# Reshaping a minibinder against a lysozyme inhibitor domain

We began with a helical minibinder of 69 residues, modelled with three helices lying across the strands and loops of its target, a C-type lysozyme inhibitor domain-containing protein from Synechococcales.

The target sequence, possibly just one domain of that protein, was: MGSSLWRPVLGLLLLQNAVLAVEGEPNPVQPRTMQCRFEGGTWRSSRVADYGSAIELEHPDGSTMTYHFAVDTAPPLGGEAVDNQGSRWLIAKQPAPYQLSFRMASSGRTIDCRS

The starting binder was: MMSRYEVQAEFFKQLLEVAKERGVKEKDIKYFYFTRRRVRKKYLGAALKGRDIREVVKELVEEYKKSQQ

Here is the predicted structure of the unmutated complex.
């Protein structure tokens, strides 16, 4: 649903797929619980926070790992990222329904998350 | 010599360490850092160009603290 914050741009609402501009402020982080599967294991609840430039993901041991995209990016469909231990990952974001796929470059380890 | 990815990971680790030393909540410094492309470009960018990681991290945290005044 559209919000009142873009009331002056009513014409843009009629164009469908219009890009909303926030007055230079970053979009709010929307943390969520997702069902994630680590290396083909069982699906389990995990907390996910997508900052755009990084994704935080709760791992089965209760710790949180952060996956950082390239320094100047907030890629909407994902891309290469590095975790807090320096390991490289390829992350894909699917927007509807929101899903994540992580693949570690060095080992081929995977993480899948679905809504 | 550290790769770009290793610099980025070390930068973030030190960011959390310095923030904690200076009484800045982890959630707040993460939000400040991850949601502001300008901040990452300025400070992480400097580290990627060879500036000392801890020095630039301290500058970032100081900018955050000033932004809260």

On the binder's first helix, Tyr5, Gln8 and Phe12 covered the region around the target's His68, Val82 and Asn84. On the second, Lys30 formed a salt bridge with the target's Glu56, Tyr31 and Thr35 met the loop from Pro26 to Val29, and Phe34 lay over Tyr51, Ala54, Thr66 and His68. The third helix ran along the target's Val71 and Asp72.

Every structure and outcome here was a computed prediction, with no affinity measurement behind it. A script chose the substitutions, and each variant was built on and compared with the best design so far, which we called the baseline.

## F12Q and F34Q

In our computational screen, F12Q with F34Q was predicted to weaken binding. The binder's Phe12 had rested on the target's His68 and Asn84, and Phe34 on the patch around Tyr51 and Ala54. With glutamine at both positions, no reliable complex emerged. Trading nonpolar rings for polar amides plausibly made these surfaces less favorable to bury, although we could not divide the blame. We kept the starting design.

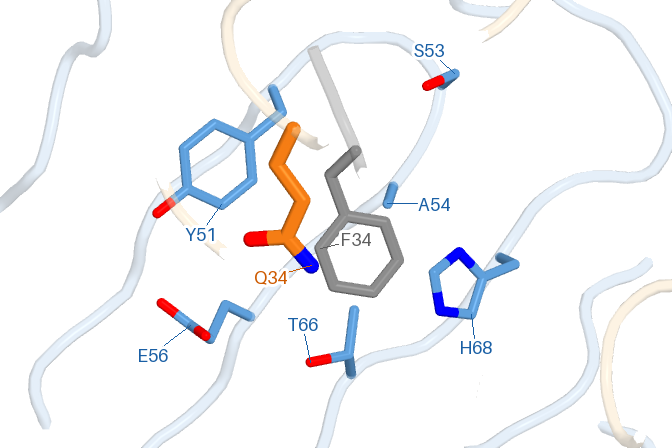
F34Q near the target's Tyr51, Ala54, Thr66 and His68, with the old side chain in gray, the new one in orange and target residues in blue. Only one of the repeated predictions is pictured each time, with dashes for its possible hydrogen bonds; the text follows the consensus of the predictions, so the two can differ.

## Y5N and F34L

For Y5N with F34L, the predicted consequence for complex formation was a large gain. On the first helix, Asn5 still touched the target's Val82 but gave up tyrosine's hydrogen bond to Glu80 and its packing on Arg88. On the second, Leu34 retained Tyr51, Ala54 and a backbone hydrogen bond to Ser53, while letting go of Thr66 and His68. The binder's Gln8 also slipped off Val82.

Those losses hardly explained an improvement. Perhaps smaller side chains let the helices settle better: in this design, the binder's Phe12 also reached Thr66, and Tyr31 made hydrogen bonds to the target's Pro26 loop. Neither substitution could claim the credit alone, and both entered the baseline.

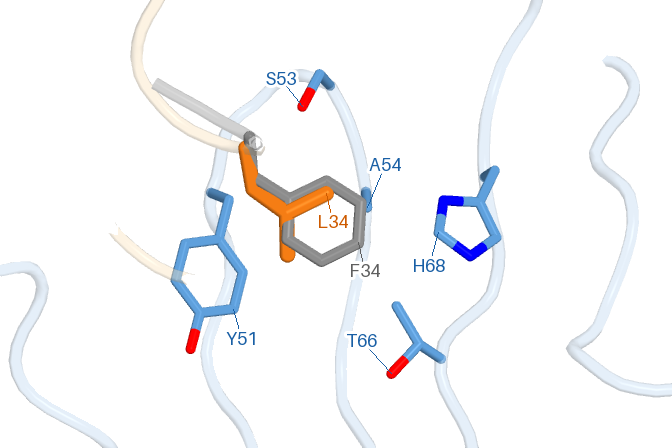
F34L beside the target's Tyr51, Ser53, Ala54, Thr66 and His68.

## F12M and Y31L

The predicted affinity of the F12M and Y31L variant came out far behind the baseline. The binder's Phe12 had covered the target's Thr66, His68 and Asn84. Tyr31 had lain against Pro26, Pro28 and Val29, hydrogen bonding to the backbone of Pro26 and Asn27. The variant had no trustworthy placement to inspect. Both replacements were hydrophobic, so one or both sites may have needed the flat shape of a ring. Neither was kept.

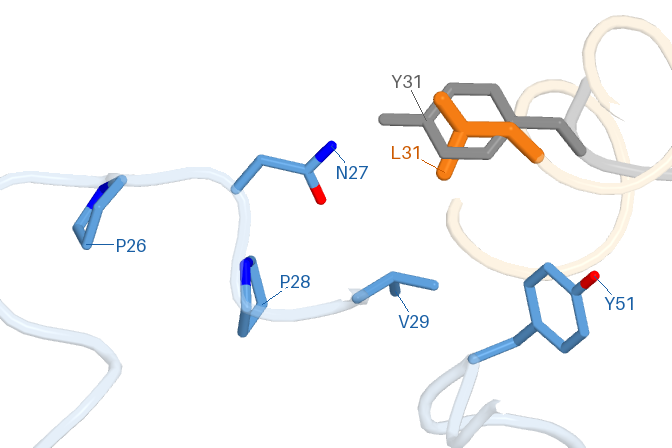
Y31L with the target's Pro26, Asn27, Pro28, Val29 and Tyr51.

## K30I

Given K30I, the binder was expected to hold the target far less strongly. Lys30, on the second helix, had paired its positive charge with the target's Glu56. Isoleucine could offer that carboxylate no partner, and the model no longer settled on a convincing complex. Because this was a lone substitution, it pointed to the salt bridge as a likely anchor. Lysine stayed.

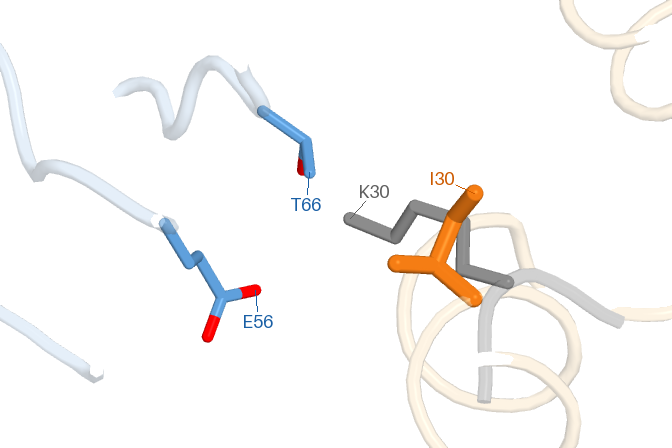
K30I next to the target's Glu56 and Thr66.

## Y31F and R37K

Our calculations predicted that Y31F with R37K would leave binding about unchanged. Without the hydroxyl, the binder's Phe31 lost the hydrogen bonds to the target's loop backbone, but it still packed against Pro26, Pro28 and Val29. On the third helix, Lys37 leaned on Asp72 as arginine had. Unless the two effects cancelled, the ring at 31 seemed to matter more than its hydroxyl, which fitted the way aromatic faces stack on prolines. The baseline stood.

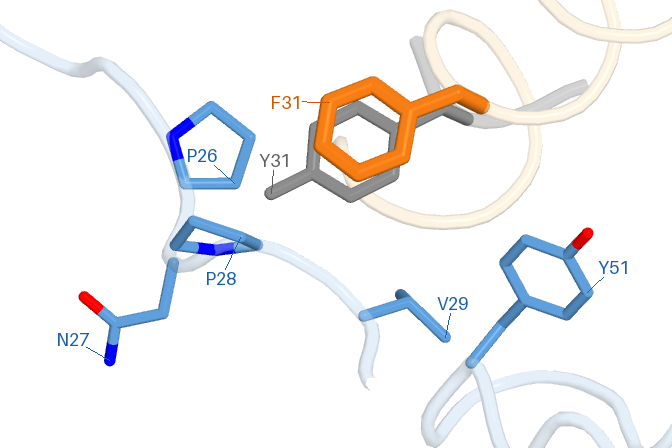
Y31F alongside the target's Pro26, Asn27, Pro28 and Val29.

## Y31R

The modelled effect of Y31R on complex formation was a loss. Where the binder's tyrosine had spread across the target's loop, Arg31 held only Pro28, and the backbone hydrogen bonds were gone. Since phenylalanine had also lacked those bonds without apparent cost, the lost packing was the likelier cause. A flexible, charged chain seemed a poor match for proline and valine, and we retained Tyr31.

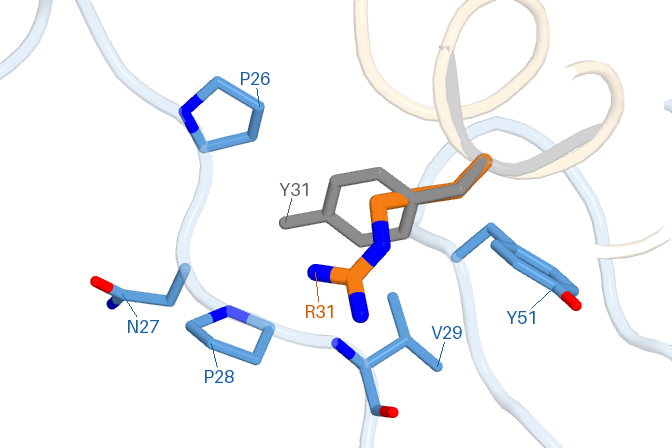
Y31R at the target's loop from Pro26 to Val29.

## R36E and R40K

Set against the baseline, R36E with R40K came out about even in predicted affinity. Arg36, in a binder loop, had touched the target's Pro26, whereas Glu36 made no lasting contact. On the third helix, Arg40's packing against Ser53 gave way to a hydrogen bond from Lys40 to that residue's backbone. Elsewhere, the binder's Lys30 picked up Tyr51, and Leu48 left Val71. Tolerating a charge reversal suggested that position 36 was peripheral, though gains and losses may have balanced. Neither substitution was carried forward.

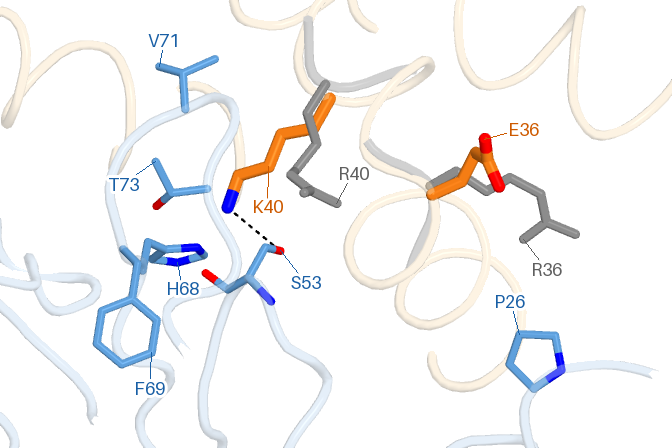
R36E and R40K, with target residues including Pro26, Ser53 and Val71.

## T35M

With T35M, the binder was expected to bind more strongly. Thr35, on the second helix, had only grazed the target's Val29 and Tyr51. Methionine packed against both and against Pro26 as well. Its longer, flexible, nonpolar chain apparently filled a space that threonine was too short to occupy. Although the binder's Leu48 lost touch with Val71, Met35 joined the baseline.

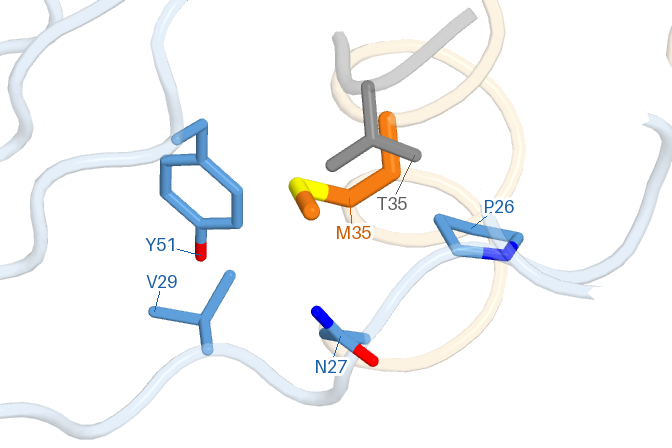
T35M among the target's Pro26, Asn27, Val29 and Tyr51.

## F12M and R40H

In the screen, F12M with R40H was predicted to weaken binding severely. The pair removed the binder's ring from the target's Thr66, His68 and Asn84, and shortened the side chain that had reached Ser53. We obtained no dependable binding arrangement. Methionine at 12 had now appeared in two heavy losses, which cast suspicion on it, but each time another substitution could have been responsible. We discarded both.

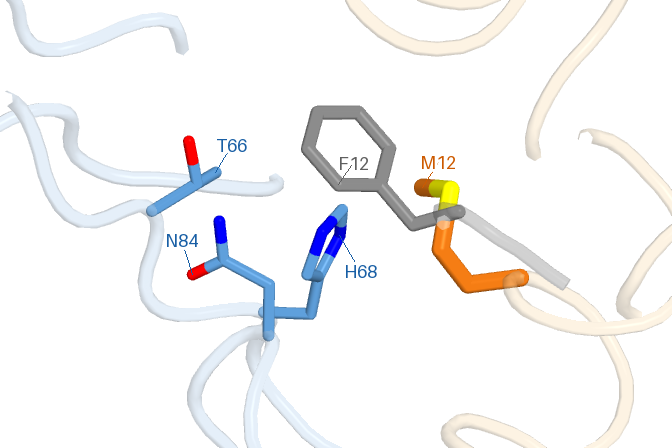
F12M facing the target's Thr66, His68 and Asn84.

## K30S

For K30S, the computed consequence was a large loss in complex formation. Serine was too short and lacked the charge to replace the binder's salt bridge to the target's Glu56, and the placement of the binder became uncertain. A small polar residue had thus fared as poorly as hydrophobic isoleucine, strengthening the inference that this site wanted a long, positively charged side chain. The baseline kept Lys30.

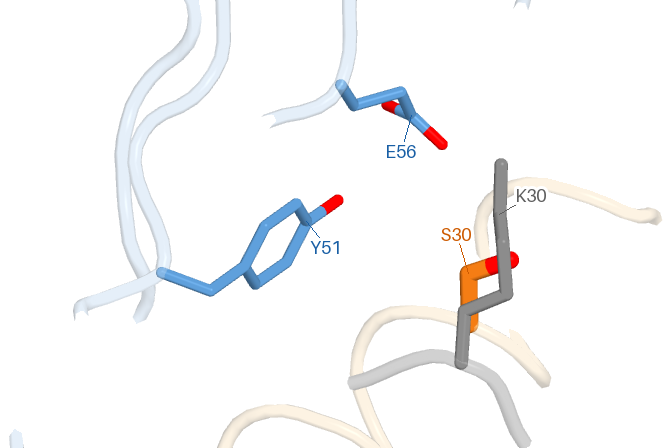
K30S near the target's Tyr51 and Glu56.

## Q8L and L34W

The Q8L and L34W variant fell far behind the baseline in predicted affinity. The binder's Gln8 had packed against the target's His68 and hydrogen bonded to the backbone of Phe69, a bond that leucine's side chain could not make. Tryptophan, meanwhile, brought much more bulk to the spot where Leu34 met Tyr51 and Ala54. A missing bond, crowding, or both could have been at fault, but there was no credible complex to tell us. Neither change survived.

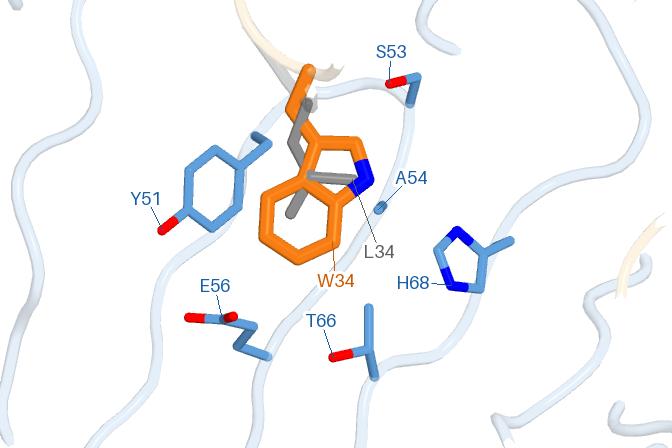
L34W with the target's Tyr51, Ser53, Ala54 and His68.

## Y31R alongside Met35

When Y31R was applied to the baseline carrying Met35, the binder was again expected to bind less strongly. Tyr31 had packed along the whole target stretch from Pro26 to Val29 and bonded to its backbone. Arg31 merely brushed Pro28, Val29 and Tyr51. The binder's Leu48 regained Val71, but that apparently could not make up for the uncovered loop. Tyrosine remained.

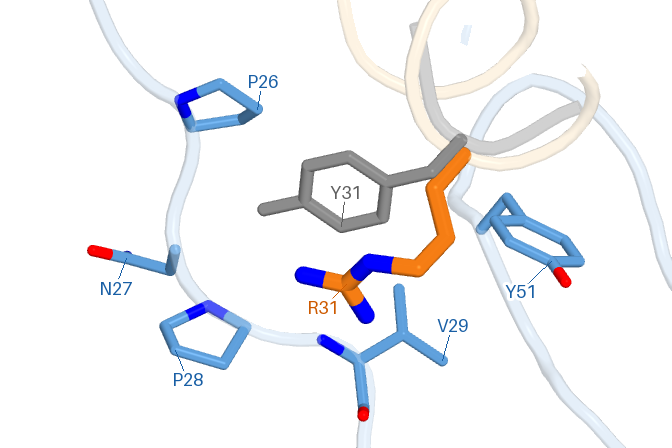
Y31R beside the target's Pro26, Pro28, Val29 and Tyr51.

## K41V

Our screen predicted that K41V would strengthen binding. On the binder's third helix, Lys41 had made only glancing contact with the target's Val71 and Asp72, with no salt bridge despite the nearby acid. Val41 packed against Asp72, while the binder's Arg40 gained a hydrogen bond to the backbone of Val71 and Leu48 returned to that valine. A compact side chain may have let the helix sit more snugly along the loop. Val41 entered the baseline.

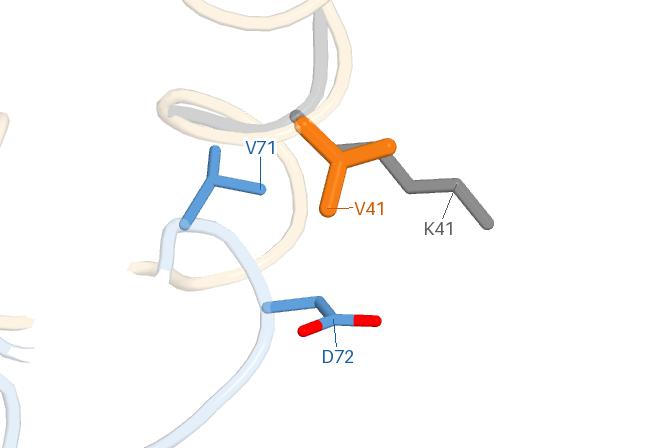
K41V next to the target's Val71 and Asp72.

## N5Y and A9S

The predicted result of N5Y with A9S was a loss in complex formation. In this baseline, the binder's Asn5 touched the target's Val82 and Arg88. Tyr5 kept those and added packing and a hydrogen bond with Glu80. Ser9 met Asn84 as alanine had, and Gln8 gained Val82. This richer interface did not explain the decline. Tyrosine's bulk or serine's weaker tendency to form a helix might have contributed, and we kept Asn5 and Ala9.

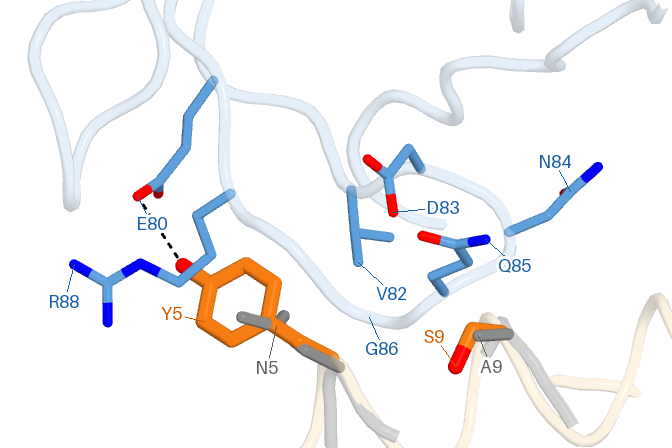
N5Y and A9S with the target's Glu80, Val82, Asn84 and Arg88.

## R37H

Compared with the baseline, the R37H variant came out behind in modelled affinity. The binder's His37 still packed against the target's Asp72, but Arg40 lost its hydrogen bond to the backbone of Val71. Histidine, shorter and mostly neutral, probably complemented the aspartate less well than arginine. That reading also fitted the earlier tolerance of lysine. Arg37 stayed.

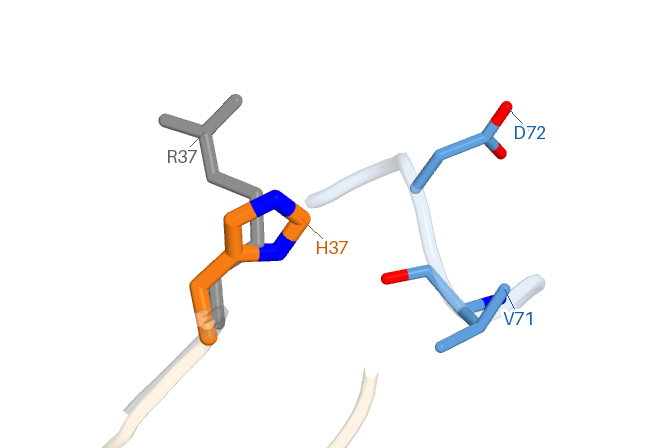
R37H beside the target's Val71 and Asp72.

## F12L and Y31H

Carrying F12L and Y31H, the binder was expected to bind far less strongly. Leucine removed the aromatic face from the target's Thr66, His68 and Asn84, while histidine offered the Pro26 loop a smaller, more polar ring than tyrosine. No well-defined complex remained, and we could not separate the two effects. The baseline was unchanged.

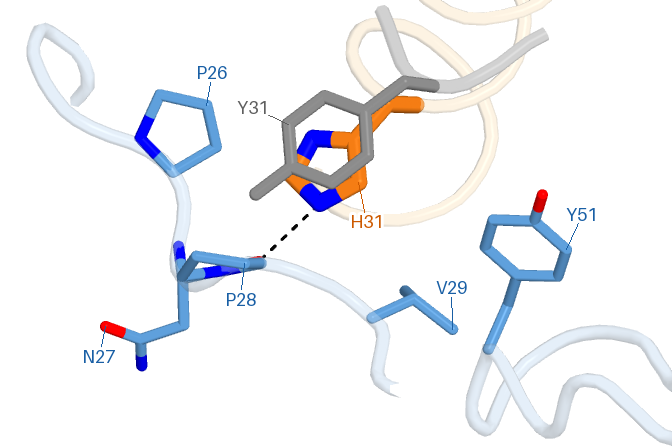
Y31H with the target's Pro26, Asn27, Pro28 and Val29.

## The resulting design and the target's preferences

The best design overall carried Y5N, F34L, T35M and K41V. It was predicted to bind far better than the start, with a confidently modelled interface.

Its sequence was: MMSRNEVQAEFFKQLLEVAKERGVKEKDIKYFYLMRRRVRVKYLGAALKGRDIREVVKELVEEYKKSQQ

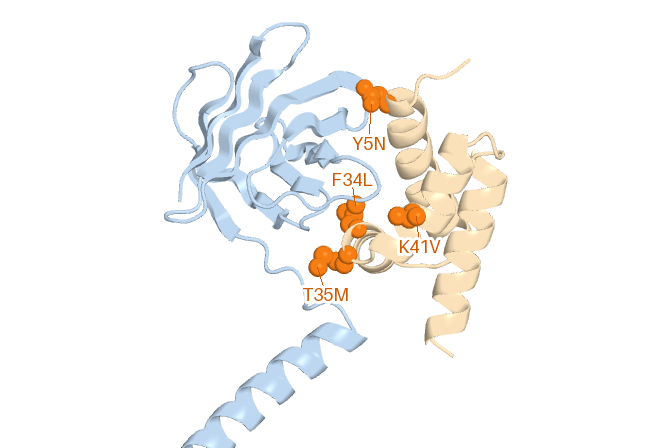
The whole final complex, with the target in pale blue, the binder in pale orange and side chains that differ from the start as orange spheres.

On the binder's second helix, the predictions favored lysine at 30 opposite the target's Glu56, tyrosine or phenylalanine at 31 against the proline-rich loop, and methionine at 35 reaching Pro26, Val29 and Tyr51. They favored leucine at 34 over Tyr51 and Ala54 together with asparagine at 5 near Val82, a benefit shown only for the pair.

On the first helix, they supported keeping Phe12 over the target's His68, and Gln8 with its bond to the backbone of Phe69, though neither was changed alone. On the third, they favored a long positive side chain at 37 and compact valine at 41 beside Asp72, with Arg40, Leu44 and Leu48 lining Val71.

The predictions argued most directly against isoleucine or serine at 30, arginine at 31 and histidine at 37. From paired substitutions only, they also cautioned against removing the ring at 12 or putting glutamine or tryptophan at 34.